# Changing a nanobody's interface with a UPF0173 hydrolase

The target is the UPF0173 metal-dependent hydrolase CMJ57_05685 from Planctomycetota.

Target sequence: MPLKITYHGHSTFLLDDGTHRLLLDPFHDDNPSCTTPAEAIQCTHILVSHGHEDHMADAANIALRCKATVFATHEITTYLGEQGVTDLEPGNTGGCIQAPFGSIDFTPALHSSSFQGRYMGDPLGAVITMGGHRTYFAGDTALFSDMKLIKTLYRPDIAILPIGDRFTMGPKHAAMAAEWISPRLVIPCHYNTWDPIRVDHQLFNPAGIETRFLEPGQTLETESIS

Starting nanobody, numbered sequentially along the chain: EVQLVESGGGVVQPGGSLRLSCAASGFDIELYDMYWYRQAAGIERELIASIFMSNRTKYVDSVKGRFTISRDNSENTMYLQMNSLRAEDTGLYYCAAEARGGAAAPSRGDFLYWGQGTLVTVSS

A model of the two together, with the target as the first chain:
Amino acid sequence: MPLKITYHGHSTFLLDDGTHRLLLDPFHDDNPSCTTPAEAIQCTHILVSHGHEDHMADAANIALRCKATVFATHEITTYLGEQGVTDLEPGNTGGCIQAPFGSIDFTPALHSSSFQGRYMGDPLGAVITMGGHRTYFAGDTALFSDMKLIKTLYRPDIAILPIGDRFTMGPKHAAMAAEWISPRLVIPCHYNTWDPIRVDHQLFNPAGIETRFLEPGQTLETESIS
Amino acid sequence: EVQLVESGGGVVQPGGSLRLSCAASGFDIELYDMYWYRQAAGIERELIASIFMSNRTKYVDSVKGRFTISRDNSENTMYLQMNSLRAEDTGLYYCAAEARGGAAAPSRGDFLYWGQGTLVTVSS
Repeated sequence: MPLKITYHGHSTFLLDDGTHRLLLDPFHDDNPSCTTPAEAIQCTHILVSHGHEDHMADAANIALRCKATVFATHEITTYLGEQGVTDLEPGNTGGCIQAPFGSIDFTPALHSSSFQGRYMGDPLGAVITMGGHRTYFAGDTALFSDMKLIKTLYRPDIAILPIGDRFTMGPKHAAMAAEWISPRLVIPCHYNTWDPIRVDHQLFNPAGIETRFLEPGQTLETESIS
Repeated sequence: EVQLVESGGGVVQPGGSLRLSCAASGFDIELYDMYWYRQAAGIERELIASIFMSNRTKYVDSVKGRFTISRDNSENTMYLQMNSLRAEDTGLYYCAAEARGGAAAPSRGDFLYWGQGTLVTVSS
């Protein structure tokens, strides 16, 4: 079964294996790049990489409406529980959670994670085993040498990397990350949402790796590679 | 050097209005989540309003409908318009900015840059 990957702008993605729908970093209604309102989203699971508003804004409302399971740090799941969400699966860096669609392995990310001055745990990346693929969703992060371990430990065939610069890797640093990880496919994200993270995306040109610049609302169907 | 300087506080009668300003220097406010807090005597500092980098706003119930947070990026200044003021709104008002990015997170409770505060007194 191919995996369907829908980009909703910024860092919001929907992964669909035909049975399960995993929403990554929900940011819809106030996302300048997003064309799909939060109310229109149907998902079974949510993953939140860190607690900044532009990665978590629609997590609670979508989780409540869809009765979705939420994967995140203990601190983020505690916050969402205060908002009424009940199906919460806390994890942390280096841990793995089994799920009906496969699994989520939490990875390091070099960033920060807070909301309204409240600590939201360490920022996370994740390797998502779903639909016959291992998708590395880096979250917001700098380039760091331990990204080479992502290849060694998980061998992801798809990588989703921020390229917006300023607060994360820019295009050239992200190209280096992609080359270290060596996926078959890389999808850049977290760029051009606002002027401060506007970049020339053509500078993202990792050698030997297929790059797909998705438009908000666009769905990519992956070919089986298992 | 990061600085936040509040102004616009003063004495006002119940039902009155004030507009607080938070002038920022050393960084561009459009790149940060920004907040207003208040502190009444003998009480811990309370978050009351948020304006995020997305321009989404959020308010605690006690001020919703009466207070409006906004910003002017060209003046590098955040505002709090306070209407229908009540005696319980008396306190020291602080603006704050959410520190972001980088490899090292500050310790718990140190995620914010703070101003010095401006006093609002609501009394007849």

All structures and binding effects here are computed, and would need experiments to confirm them.

## Trial 1

We begin with tryptophan in place of Leu31, a CDR1 residue lying against the target's Arg166, Phe167 and Pro196. The Trp31 variant is one to drop, with weaker predicted binding. No reliable pose emerges, but the indole may be too bulky here.

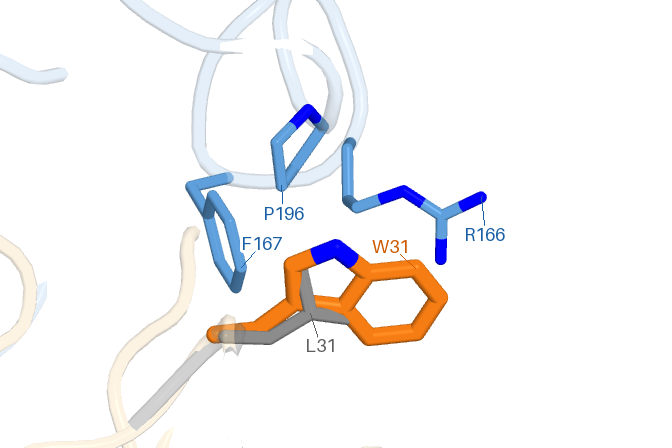
Tryptophan (orange) in place of Leu31 (gray), with target Arg166, Phe167 and Pro196 (blue). Throughout, dashed lines are the polar contacts of just the one model drawn; the description keeps to bonds found in a majority of the models.

## Trial 2

Next is alanine in place of Arg100, which reaches from CDR3 to rest on target His52 and form a salt bridge with Asp54. Here's the takeaway: predicted binding deteriorates sharply. The pose is uncertain, but a methyl group has neither arginine's reach nor its charge, which probably explains the loss.

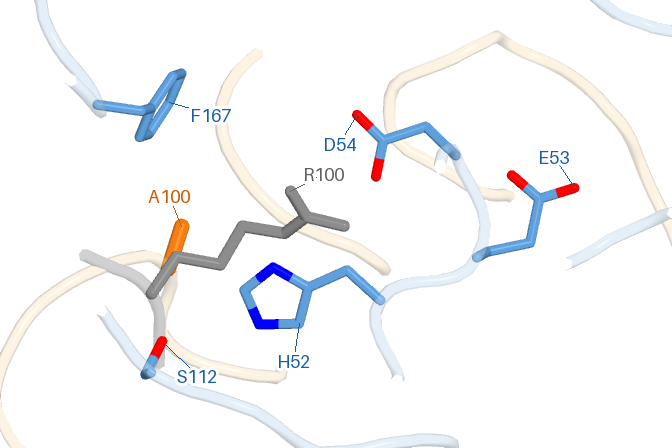
Alanine in place of Arg100, with target His52, Asp54 and Phe167.

## Trial 3

This trial pairs methionine in place of Phe52 with serine in place of Arg100. The CDR2 ring lies on target Glu53 and Phe115, while the arginine meets target His52 and Asp54. Modeling suggests that the pair greatly loosens binding relative to the parent. The binder cannot be placed with confidence. Losing the salt bridge is a plausible cause, though methionine may contribute.

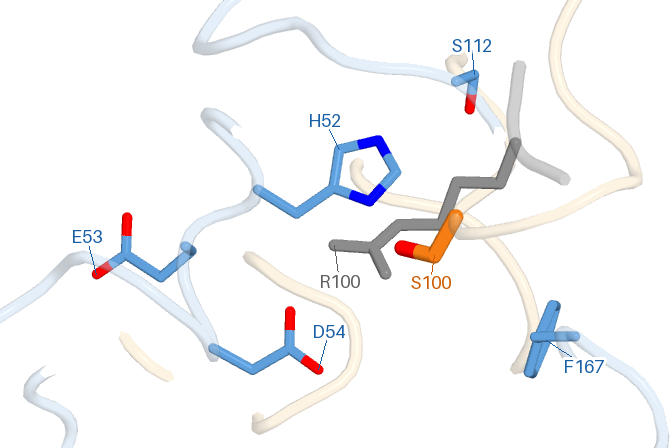
Serine in place of Arg100, with target His52, Asp54 and Phe167.

## Trial 4

The change is alanine in place of Gly102, a CDR3 residue with no lasting target contact. Given this alanine, the binder is predicted to bind better, and it becomes the parent. Ala102 grazes target Leu110 and His111, and the binder's Arg56 now packs against target Glu53. So light a touch hints at an indirect benefit, perhaps a less flexible loop.

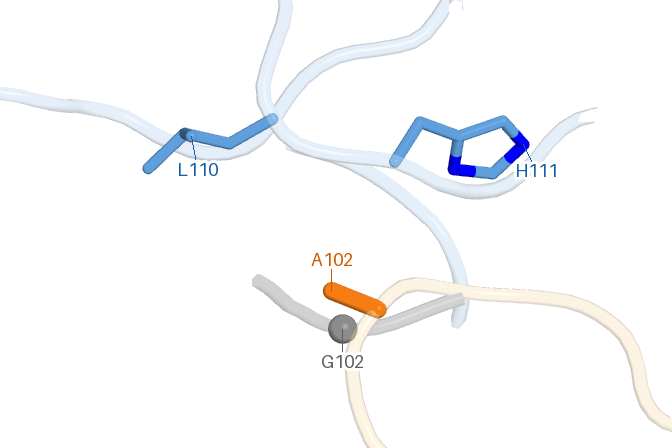
Alanine in place of Gly102, with target Leu110 and His111.

## Trial 5

Also in CDR3 comes aspartate in place of Gly109, which has no regular partner on the target. The Asp109 variant is dropped, as it is predicted to bind worse. The aspartate finds no partner either, but contacts shift elsewhere. The binder's Tyr37 gains a hydrogen bond and Glu98 some packing, while its Met53 and Arg56 lose packing on target Phe167 and Glu53, respectively. Glycine may allow a loop shape that aspartate disfavors.

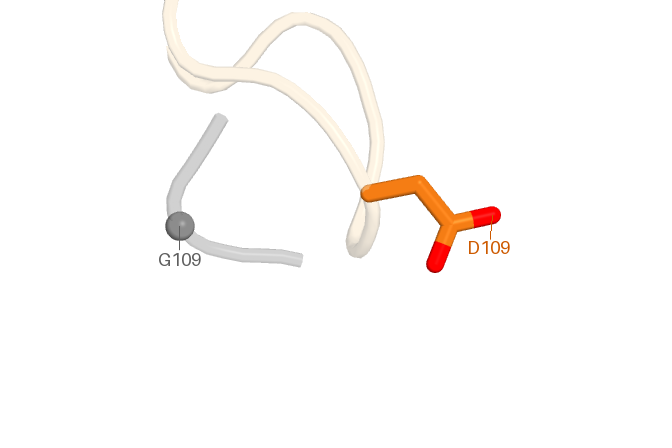
Aspartate in place of Gly109, with the parent laid onto the new pose.

## Trial 6

Alanine in place of Arg100 returns, now on the Ala102 parent, replacing the partner of target His52 and Asp54. The takeaway is that computed binding falls steeply. Again there is no dependable pose, so Ala102 apparently cannot compensate for the arginine.

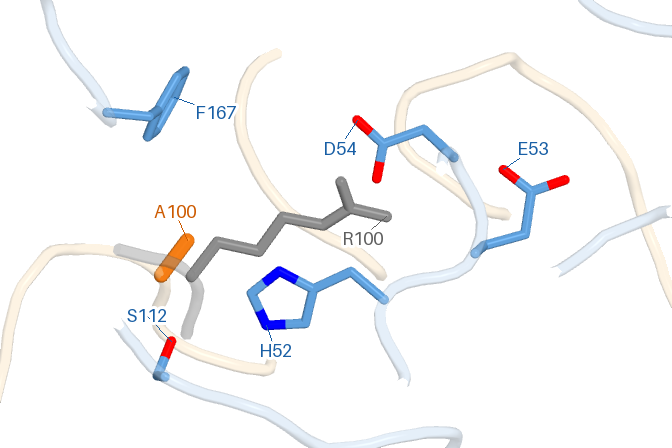
Alanine in place of Arg100, with target His52, Asp54 and Phe167.

## Trial 7

Here we have tryptophan in place of both Leu31 and Phe52. The leucine touches target Arg166, Phe167 and Pro196, and the phenylalanine target Glu53, Phe115 and Gln116. The modeled complex suggests looser binding than the parent's.

Trp52 keeps the old ring's partners, but the binder's Trp31 and Met53 both lose target Phe167. Target Glu53 also loses its hydrogen bond from binder Ser54 and its packing with Arg56, although binder Tyr37 gains a hydrogen bond. The larger rings may unsettle their neighbors, but their effects cannot be separated here.

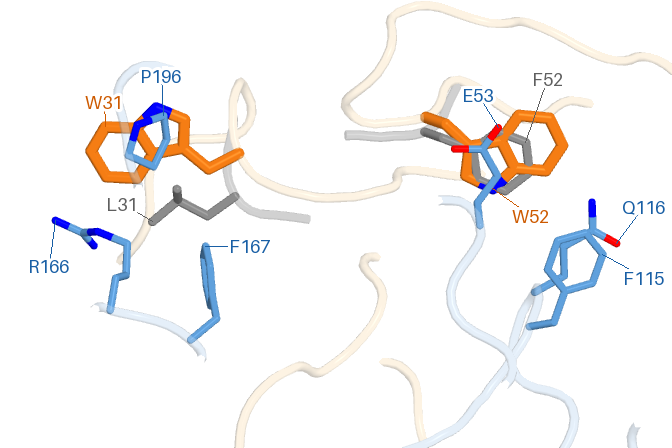
Tryptophan in place of Leu31 and Phe52, with target Glu53, Phe115, Gln116, Arg166, Phe167 and Pro196.

## Trial 8

Now it is threonine in place of Ala99, a CDR3 residue that just brushes target Ser112. With threonine, the binder is expected to bind worse, so the parent stays. Thr99 skims target His52, Ser112 and Ser114, and binder Glu98 gains packing on target Phe115. These contacts do not explain the loss; a β-branched residue may suit the loop poorly.

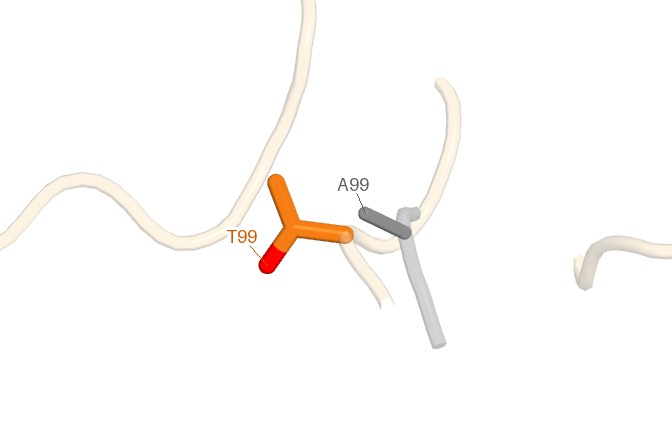
Threonine in place of Ala99.

## Trial 9

Two CDR3 changes come together: proline in place of Ala99 and leucine in place of Phe111. The alanine brushes target Ser112, and the phenylalanine covers target Ser114, Gly117 and Tyr119. This variant is a keeper, predicted to bind better, and both changes enter the parent.

Pro99 still only grazes target Ser112, Leu111 settles against target Arg118 and Tyr119, and binder Tyr37 gains a hydrogen bond to the backbone of target Gln116. Proline might brace the loop, or leucine might fit the target's strand better. Neither is tested alone.

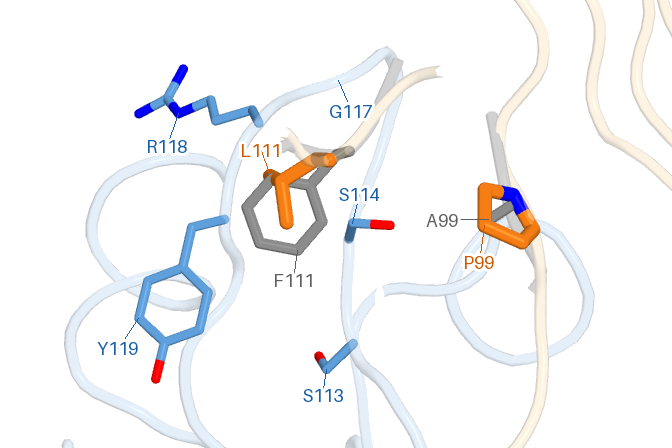
Leucine in place of Phe111 and proline in place of Ala99, with target Ser114, Gly117, Arg118 and Tyr119.

## Trial 10

This trial puts glutamate in place of Arg100 and glycine in place of Ala102. The arginine engages target His52, Asp54 and Phe167, while the alanine lightly touches target Leu110, His111 and Phe167. The takeaway for the pair: predicted binding deteriorates severely. No trustworthy pose results. A carboxylate facing target Asp54 would probably be repelled, though the glycine's share is unknown.

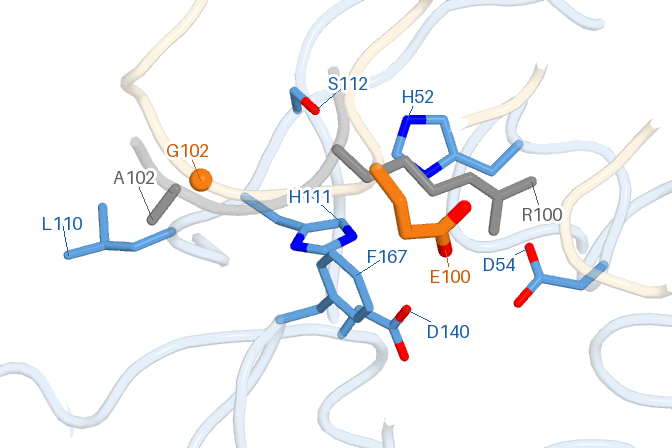
Glutamate in place of Arg100 and glycine in place of Ala102, with target His52, Asp54, Leu110, His111 and Phe167.

## Trial 11

Next comes phenylalanine in place of Arg100, which lies on target His52 and Phe167 and pairs with Asp54. The modeled complex points to much looser binding than the parent's. The ring retains both packing partners, and binder Glu98 even gains contacts with target Phe115, but the salt bridge is gone. Filling the space appears insufficient without the charge.

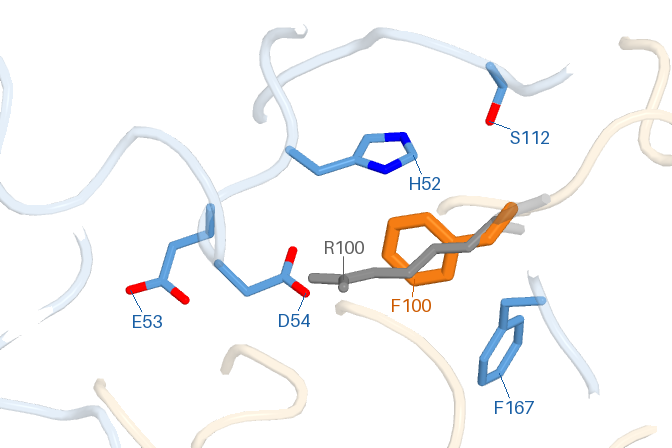
Phenylalanine in place of Arg100, with target His52, Asp54 and Phe167.

## Trial 12

In CDR2 we have leucine in place of Lys58, which makes glancing contact with target Tyr79, Phe115 and Gln116. Given leucine, the binder is expected to bind better, and the change is carried forward. Leu58 only brushes target Phe115 and Gln116, so no new contact explains the gain. A nonpolar side chain may simply sit more easily than a charge beside the target's aromatic ring.

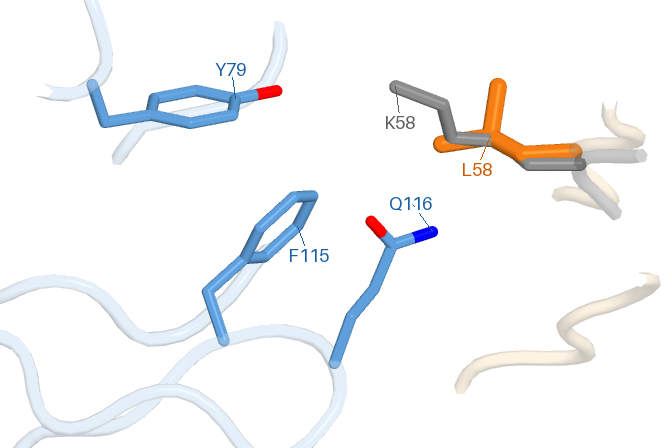
Leucine in place of Lys58, with target Tyr79, Phe115 and Gln116.

## Trial 13

Glycine in place of Ala102 now comes alone; in this parent the alanine grazes only target His111. The Gly102 variant brings no real gain or loss in predicted binding, so alanine stays. That faint contact disappears, apparently at little cost. Alanine's earlier benefit may depend on the surrounding sequence, and glutamate now looks the likelier culprit in trial 10.

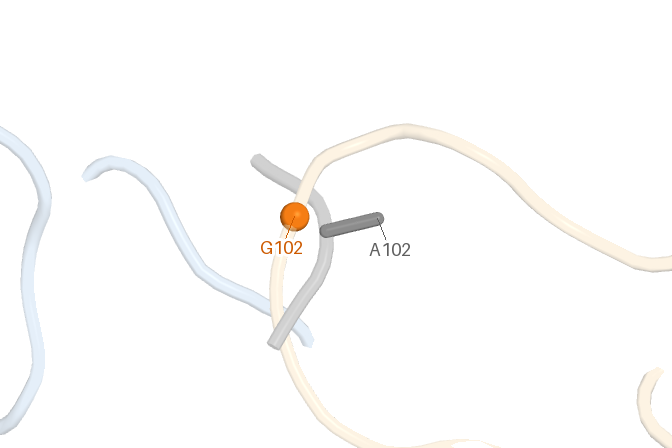
Glycine in place of Ala102.

## Trial 14

This trial combines arginine in place of Ser54, in CDR2, with tyrosine in place of Leu111. The serine touches target Phe27 and hydrogen-bonds to Glu53, while the leucine rests on target Arg118 and Tyr119. The takeaway here is that computed binding deteriorates.

Arg54 meets target Pro32 and Trp194 instead, Tyr111 keeps only target Tyr119, and binder Arg56 loses its packing on target Glu53. Either larger side chain could be responsible, since each gives up an existing contact.

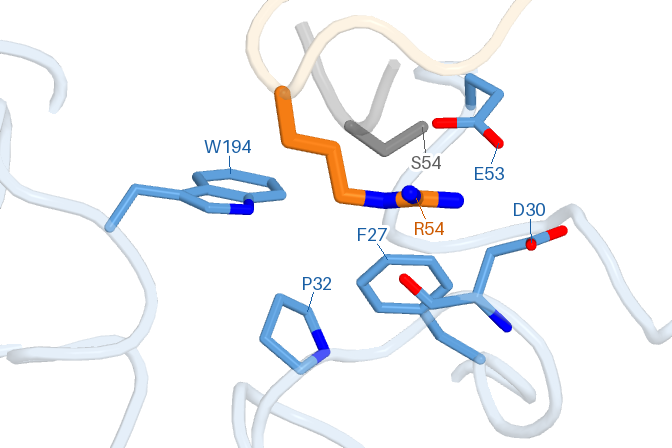
Arginine in place of Ser54, with target Phe27, Pro32, Glu53 and Trp194.

## Trial 15

The change is tyrosine in place of Arg100, the partner of target His52, Asp54 and Phe167. The modeled complex suggests weaker binding than the parent's. Tyr100 preserves the packing but not the salt bridge, and binder Arg56 gains a hydrogen bond to the backbone of target Ala57. The penalty is milder than phenylalanine's, perhaps because a hydroxyl suits this polar site better, though the parents differ.

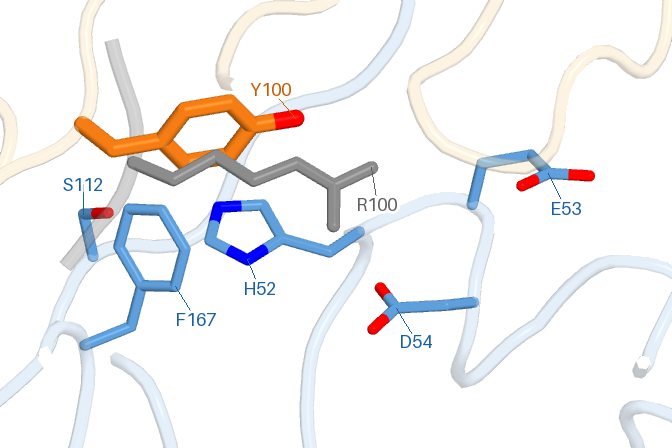
Tyrosine in place of Arg100, with target His52, Asp54 and Phe167.

## Trial 16

Here methionine in place of Phe52 accompanies leucine in place of Glu98. The ring contacts target Glu53, Phe115 and Gln116; the CDR3 glutamate hydrogen-bonds to target Ser114 and the backbone of Gln116 and Gly117. Given both changes, the binder is predicted to bind far worse. No pose is convincing. Leucine's side chain cannot form hydrogen bonds, a likely cost, but losing the ring may matter too.

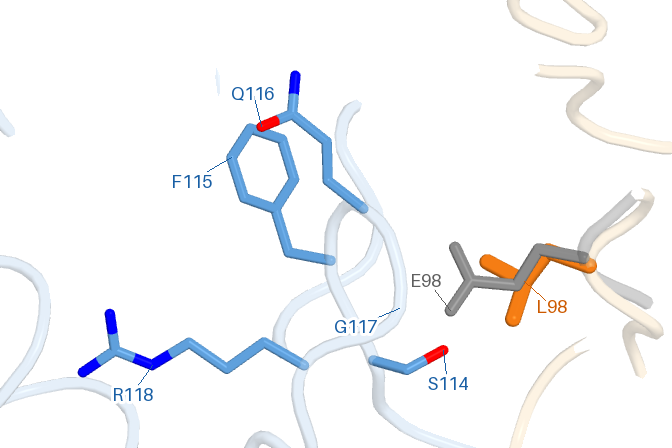
Leucine in place of Glu98, with target Ser114, Gln116 and Gly117.

## The best design and what the target favors

The best design comes from trial 12 and carries Leu58, Pro99, Ala102 and Leu111. It is predicted to bind far better than the start, with a confidently modeled interface.

Final sequence: EVQLVESGGGVVQPGGSLRLSCAASGFDIELYDMYWYRQAAGIERELIASIFMSNRTLYVDSVKGRFTISRDNSENTMYLQMNSLRAEDTGLYYCAAEPRGAAAAPSRGDLLYWGQGTLVTVSS

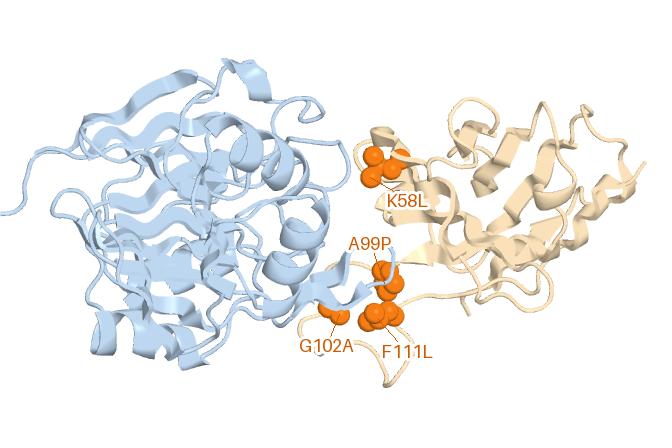
The final complex, with the target pale blue, the binder pale orange and the changed side chains as orange spheres.

Above all, the predictions favor arginine at binder position 100, packing on target His52 and Phe167 while pairing with Asp54. Every design with a small, acidic or aromatic replacement fares worse.

They also favor keeping polar partners for the target's Ser114 to Gly117 stretch, supplied by binder Tyr35, Tyr37, Ser50 and Glu98. In CDR2, aromatic Phe52, small polar Ser54 and positive Arg56 surround target Glu53, with the arginine also bridging to target Asp30. None of these is changed alone, so their importance is inferred mainly from contacts.

The predicted gains come from modest nonpolar residues around these anchors: Leu58, Pro99 together with Leu111, and Ala102, which later appears dispensable. Leu31 and Gly109 are best retained. The predictions argue against tryptophan at 31, threonine at 99, aspartate at 109, and the combination of arginine at 54 with tyrosine at 111.